A tryptophan near the end of a hydrophobic helix was the landmark of the site on the target, a cupin domain-containing protein from Chitinophaga. A 91-residue minibinder lay against this surface through its third and fourth helices. All structures and changes in binding were predicted computationally, and none was confirmed by measurement.

Target sequence: MIRQGSVIYNPINQEQFTFLQTHASTDGALVQIAAVVGPGGETACGALRHQHPVQEERFIVHSGSLWMEIGRKSRLYHAGEQVVVPAGTPHAWRNASKSEVLHFTYEIAPAMQWERILETLWSLSQKGALNRKGSACFLQLATTLHHYPDHCYMAGIPVVLQKWVFKMVAVAAKWMGYRPFHKYRGVGGI

Starting design: GSSGGADDNSPAARRAVRRIRRLYRRFLRRLRGANLKPFAEFVTEALAAYKASGFADNAKQELAELLSEAMQLTMRRRQEYFRRKRARARQ

Folding the sequences together gives this model.
Amino acid sequence: MIRQGSVIYNPINQEQFTFLQTHASTDGALVQIAAVVGPGGETACGALRHQHPVQEERFIVHSGSLWMEIGRKSRLYHAGEQVVVPAGTPHAWRNASKSEVLHFTYEIAPAMQWERILETLWSLSQKGALNRKGSACFLQLATTLHHYPDHCYMAGIPVVLQKWVFKMVAVAAKWMGYRPFHKYRGVGGI
Amino acid sequence: GSSGGADDNSPAARRAVRRIRRLYRRFLRRLRGANLKPFAEFVTEALAAYKASGFADNAKQELAELLSEAMQLTMRRRQEYFRRKRARARQ
């Protein structure tokens, strides 16, 4: 179970998240994470263009280079810079460097159940169930995102359509044994 | 279970895999522009075929692969359609 001080590691993208604040510690106000993303990563959790219809995100860069695309604009962010992604705004991000580690503080508000989605993805990464891009297969994504509505959707496709597609696919996926939540069990993969 | 010989290779299981593949090929032929009906029909009919197989493991694997591909193709086709539509409107 994720709580303050919990550390999860995704070996696919070399992403380490340390939970500084959680849903419980902030009474739902936000989740705050110290993020470390490895230099060889070709992908990151946020590499695909997506949007959060309810939640606002903030990235505060401490070292390395963060590539961020917000709407139709992209730029690099370096130490001492920060960026806010408003709710409903399409965006993507990754470590811009193939040689330097990226360190940033990440915040998402309100917390909702976002930490459960992250726990699930990191658990699956430890089990070898994520693809080379660090993403769950579409059946798992449909199952998880249907169970946790209004958290995360692909950019460029109406949210209502995605909800409908996820609902249809989630029925099939549940029959095939997919679960919406996967508990992270510490250093499983390491 | 067993090695999966008779159960995985039962006539019902093999028929379901062939039906799911045929439904996927029909989906591919009908996939056009931003139309979502081919995807909805594929999901509905392929799921029925999986159920008719008695939830056989080989039908499950085939359905999982083809459903994921169908969803990705539907999303990519829709993006491409609107990209081309915007390009024509600028002419």

## Leu67 to Phe

Binder Leu67, in helix 4, rested against target Leu139 and Val169. With Phe there, predicted affinity was far lower than that of the starting design. The mutant could not be placed reliably, possibly because the ring was too bulky for a space that suited leucine.

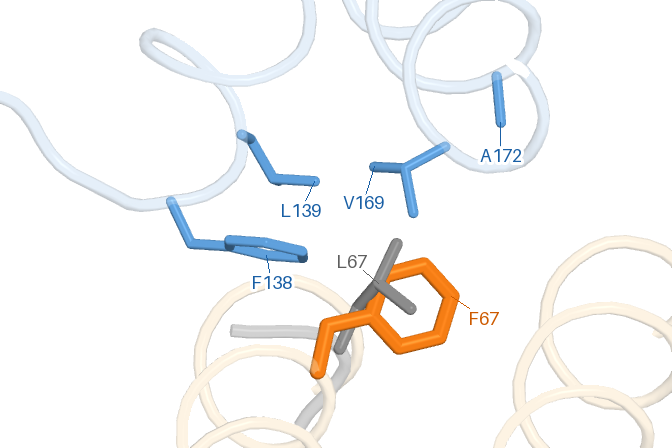
Leu67 to Phe near target Leu139 and Val169, with the old side chain gray, the new one orange and target residues blue. Here and below, any dashes link polar atoms that lie close in one sampled model; some don't hold up in repeat predictions, and the text doesn't count them.

## Leu67 to Val and Gln72 to Arg

This mutant shortened binder Leu67 and replaced Gln72, which met target Phe138 from the same helix. Modeling suggested that the pair greatly loosened binding relative to the start. The binding geometry was uncertain. Valine may have fallen short of target Leu139 and Val169, but its effect could not be separated from that of arginine.

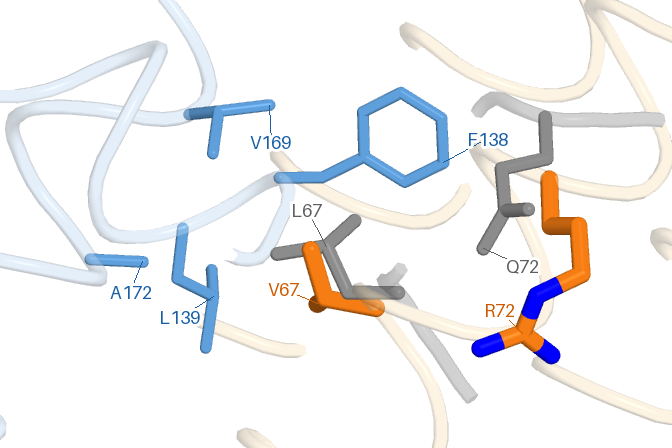
Leu67 to Val and Gln72 to Arg, with target Phe138, Leu139 and Val169.

## Thr44 to Met

Binder Thr44, in helix 3, only grazed target Met168. For predicted binding, methionine here was very harmful. No dependable complex emerged, and so light an original contact did not explain the size of the loss.

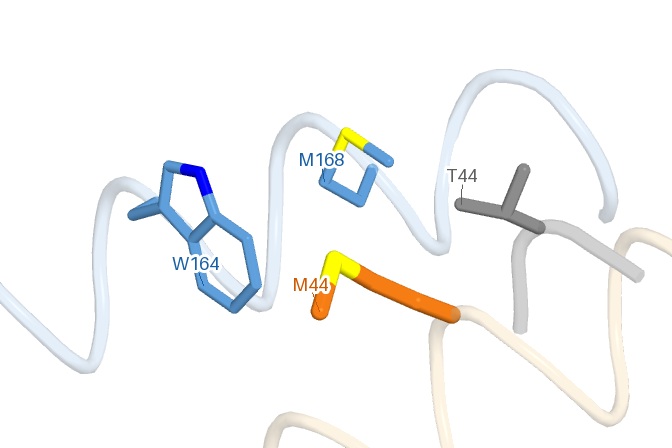
Thr44 to Met beside target Trp164 and Met168.

## Lys60 to Trp

Binder Lys60, in helix 4, lay along target Met176 and hydrogen-bonded to its backbone. The Trp mutant's computed binding was far weaker than that of the start. Its contacts were unresolved, but a rigid indole probably could not reach the backbone as lysine's flexible amine could.

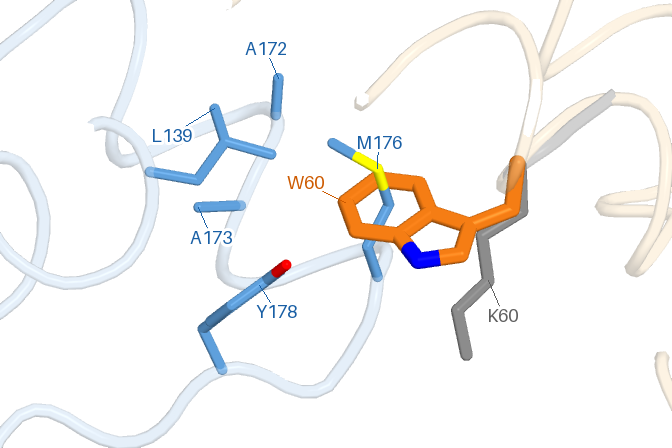
Lys60 to Trp, overlaid on the earlier pose, near target Ala172, Met176 and Tyr178.

## Gln72 to Lys

Binder Gln72, the neighbor of target Phe138, was now changed alone. Lysine was predicted to disfavor binding. The mutant had no well-defined placement, and a neutral amide may suit this nonpolar neighbor better than a charged group.

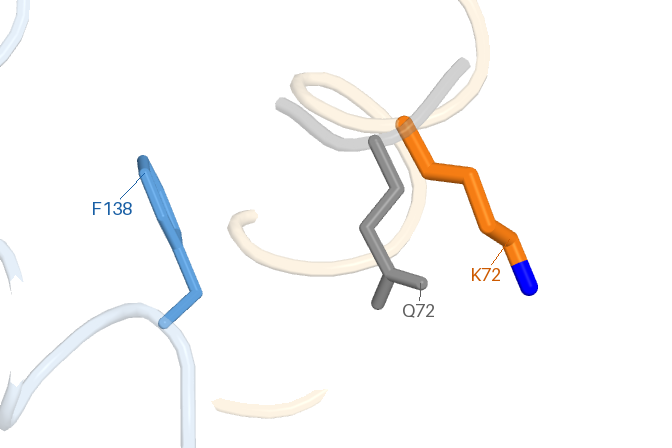
Gln72 to Lys beside target Phe138.

## Leu67 to Phe and Ser68 to Glu

Phe again replaced binder Leu67 opposite target Leu139 and Val169, while Glu replaced Ser68, which brushed target Phe138 and Leu139. In the model, the mutant behaved as a severely compromised binder. It lacked a reliable pose, as had Phe67 alone, so glutamate offered no evident rescue.

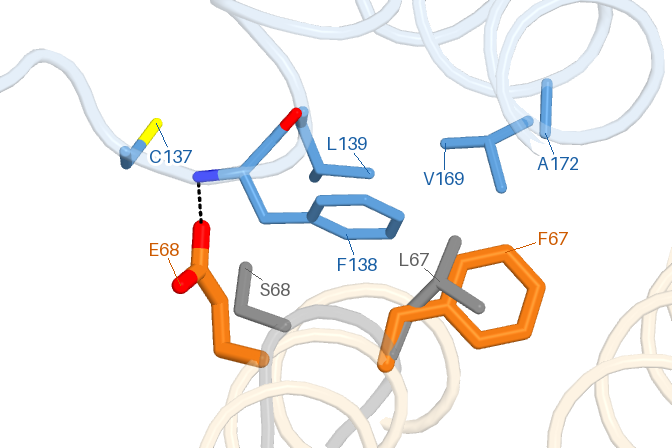
Leu67 to Phe and Ser68 to Glu, with target Phe138, Leu139 and Val169.

## Leu63 to Met and Met75 to Gln

In binder helix 4, Leu63 contacted target Met176, and Met75 contacted target Met154, Ile157 and Val165. The double mutant's predicted affinity was about the same as that of the start, which remained the best design so far.

Met63 only skimmed target Leu139. Gln75 lay against target Met154, Ala155 and Ile157 and hydrogen-bonded to the backbones of Arg49 and Ala155. The binder shifted, bringing its Leu36 onto target Pro158 and its Val43 onto Trp164 and Val165, while its Phe39 left Val169 and its Leu47 left Ala172 and Trp175. These gains and losses may have canceled.

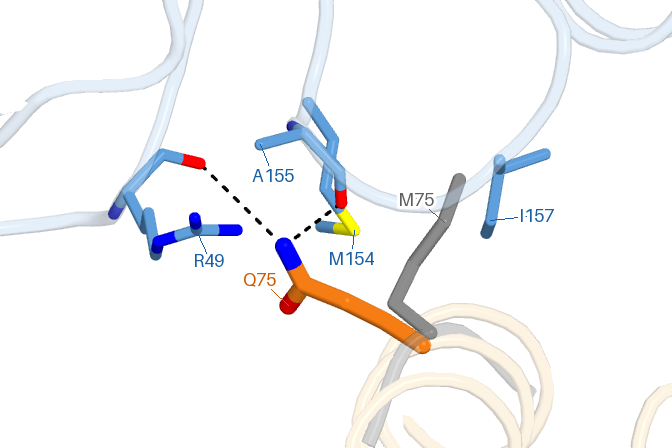
Met75 to Gln, with the old binder overlaid on the new pose, near target Arg49, Met154, Ala155 and Ile157.

## Val43 to Arg

Binder Val43, in helix 3, sat against target Met168. The calculation suggested that arginine sharply loosened binding. No trustworthy arrangement was found, plausibly because a long, charged side chain is costly to bury against methionine.

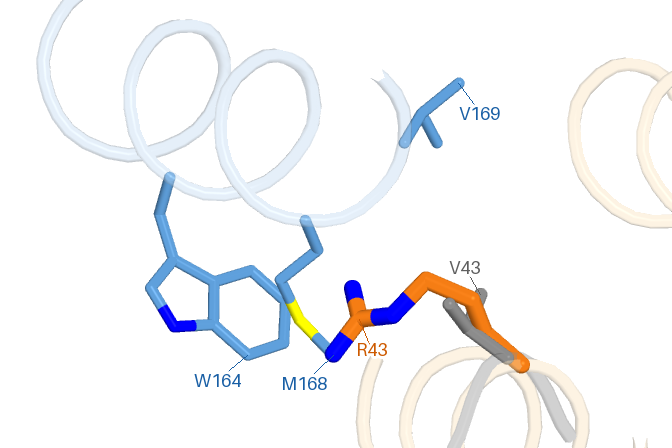
Val43 to Arg, overlaid on the earlier pose, with target Trp164, Met168 and Val169.

## Ala40 to Trp

A turn earlier in helix 3, binder Ala40 touched target Trp164. Substituting tryptophan was predicted to be very harmful to binding. The new contacts could not be assigned, but the helices may have approached too closely to admit an indole in place of a methyl group.

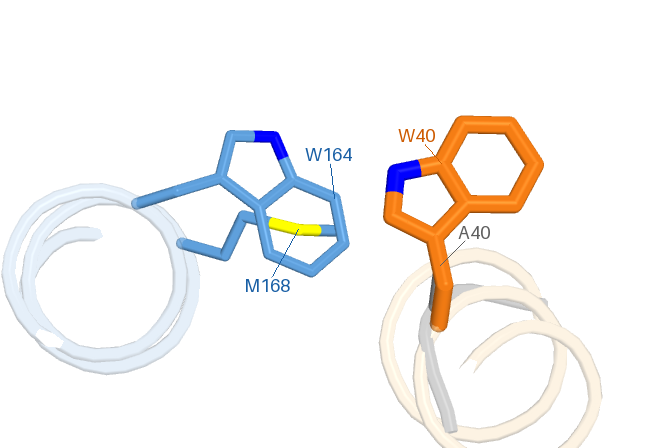
Ala40 to Trp, overlaid on the earlier pose, with target Trp164 and Met168.

## Lys51 to Gln and Ala64 to Gly

Binder Lys51, in helix 3, leaned on target Trp175, and Ala64, in helix 4, lightly met target Leu139, Met176 and Tyr178. The mutant's expected binding was far weaker than that of the start, and its placement was doubtful. Glutamine may have covered less of the indole, or glycine may have destabilized the helix; neither was tried alone.

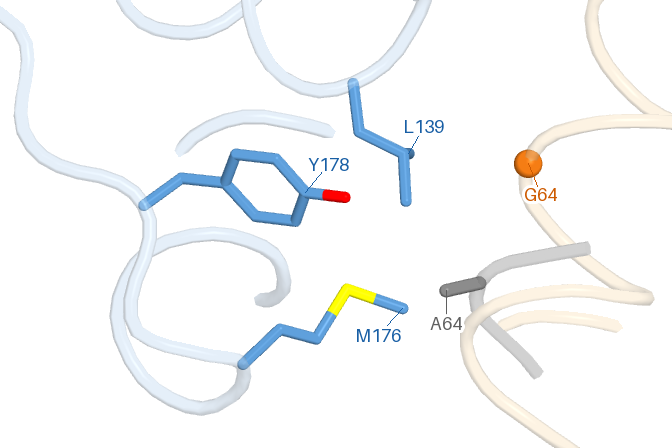
Ala64 to Gly near target Leu139, Met176 and Tyr178.

## Lys60 to Ile

Binder Lys60, with its hydrogen bond to target Met176, was changed to isoleucine. This strongly disfavored modeled binding and left the pose unsettled. Isoleucine's side chain cannot donate a hydrogen bond, so loss of the backbone contact could explain both this result and that of Trp60.

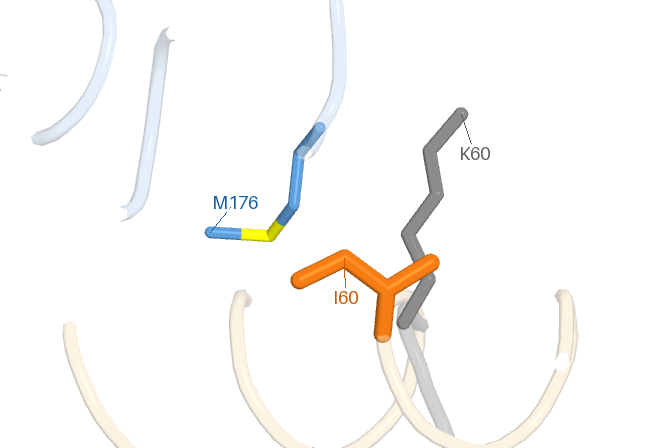
Lys60 to Ile, overlaid on the earlier pose, beside target Met176.

## Phe55 to Asn

Binder Phe55, in the loop between helices 3 and 4, rested on target Trp175. The Asn mutant behaved as a greatly improved binder in the prediction and became the best design so far. Asn55 made only marginal contact with Trp175, so the contacts did not explain the gain. Asparagine often suits turns and may have favored a useful loop conformation.

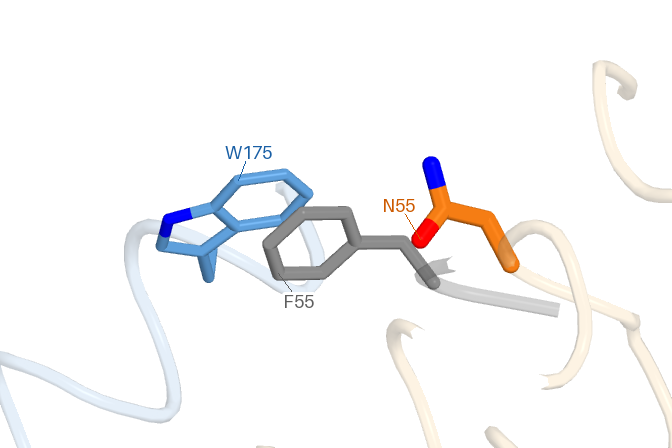
Phe55 to Asn beside target Trp175.

## Gly1 to Ser

Gly1, at the binder's N-terminus, had no persistent contact with the target. With serine there, computed affinity was essentially that of the Asn55 design, and the mutation was not kept. Ser1 made no lasting contact either, which probably accounted for the result.

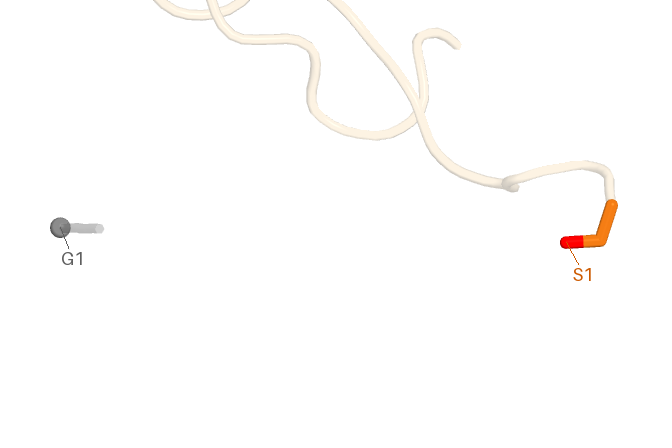
Gly1 to Ser, with the old binder overlaid on the new pose and no target residue near enough to draw.

## Asn55 to Phe and Leu63 to Phe

Binder Asn55, at the fringe of target Trp175, reverted to Phe, and Leu63, against target Met176, also became Phe. The modeled complex suggested tighter binding than for the Asn55 design, and this mutant became the best design so far.

Phe55 regained its contact with Trp175, while Phe63 reached target Ala172 as well as Met176. The mutant differed from the start only at position 63, so its large predicted advantage over the start belonged to Phe63. The ring probably filled space that leucine had left open.

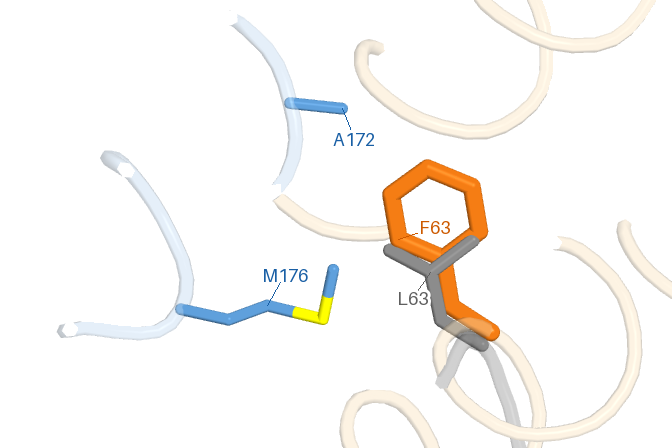
Leu63 to Phe with target Ala172 and Met176.

## Lys51 to Gln and Gln72 to Glu

In the Phe63 design, binder Lys51 met target Trp175 and binder Gln72 met target Phe138. Changing both was very harmful to predicted binding, and no credible pose resulted. A charge at position 72 may again have been unwelcome, but Gln51 had also appeared in an earlier loss, so either could have been responsible.

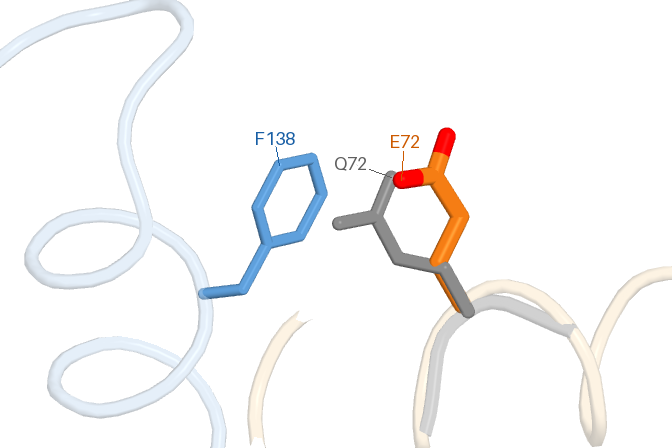
Gln72 to Glu, overlaid on the earlier pose, beside target Phe138.

## Leu47 to Tyr

Binder Leu47, in helix 3, nestled against target Ala172 and Trp175. The Tyr mutant's computed binding was far weaker than that of the Phe63 design. Its interface was poorly defined; the longer ring may have crowded the site or buried an unpaired hydroxyl.

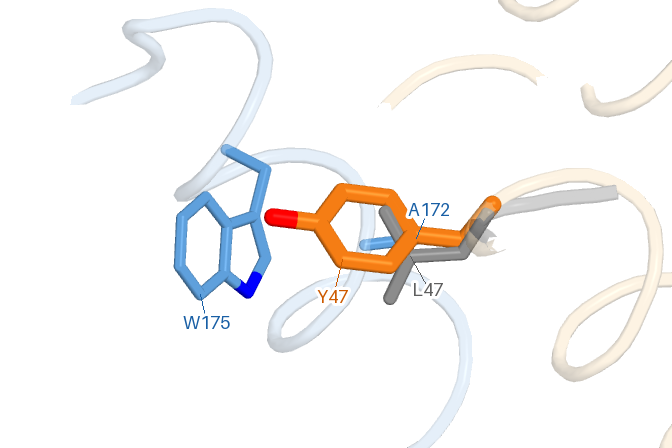
Leu47 to Tyr, overlaid on the earlier pose, with target Ala172 and Trp175.

## Leu36 to Val and Ala64 to Ile

Binder Leu36, in helix 3, grazed target Leu161 and Trp164, and binder Ala64 grazed target Ser135, Leu139 and Met176. Together the mutations strongly disfavored predicted binding, leaving no clear docking geometry. Isoleucine may have been too large, and both new residues are β-branched and less suited to helices, but their effects were not separated.

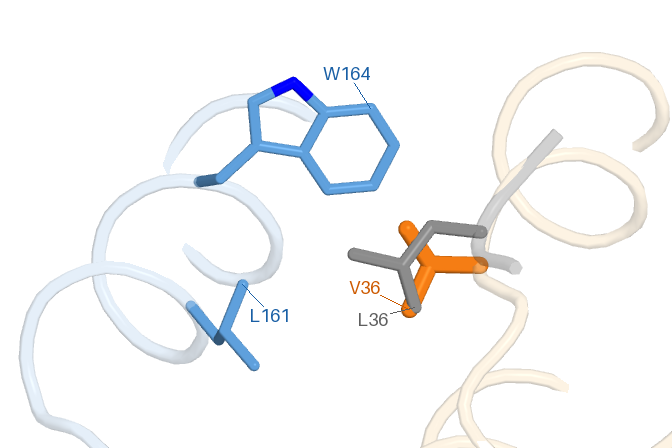
Leu36 to Val, overlaid on the earlier pose, near target Leu161 and Trp164.

## Design preferences

The best design overall was the starting sequence with Leu63 changed to Phe. It was predicted to bind far better than the start, through a confidently modeled interface.

Final design: GSSGGADDNSPAARRAVRRIRRLYRRFLRRLRGANLKPFAEFVTEALAAYKASGFADNAKQEFAELLSEAMQLTMRRRQEYFRRKRARARQ

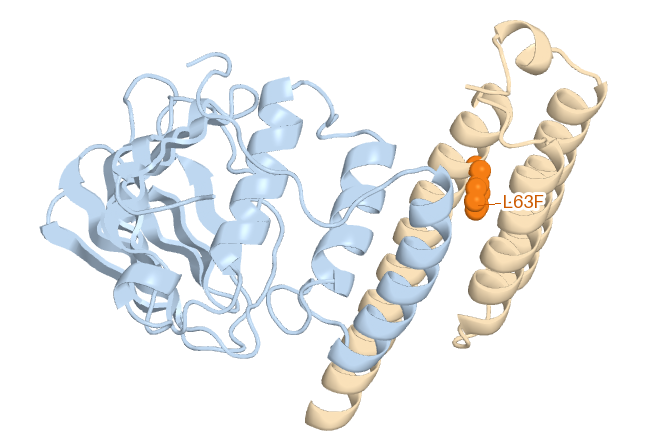
The final complex, with the target pale blue, the binder pale orange and the side chain changed by Leu63 to Phe as orange spheres.

The predictions favored a closely fitted, largely hydrophobic face on two helices. In binder helix 3, aromatic Phe39 and compact Ala40 and Val43 covered target Met168, while Leu47, Tyr50 and Lys51 gathered around target Trp175. In helix 4, they favored an aromatic ring at 63 against target Ala172 and Met176, lysine at 60 for the backbone hydrogen bond, and leucine at 67 against target Leu139 and Val169. Binder Met71 and neutral Gln72 covered target Phe138. Binder Met75, Arg78, Gln79 and Phe82 met the target loop from Met154 to Pro158, with Gln79 hydrogen-bonding to the Ala155 backbone. At binder position 55, Asn was preferred alongside Leu63, but it was not tried with Phe63.

The predictions argued against larger side chains at binder positions 40, 44, 47 and 67, positive charge at 43 or 72, and hydrophobic replacements for Lys60. Among the positions where an aromatic ring replaced a nonaromatic starting residue, only 63 gave a predicted gain.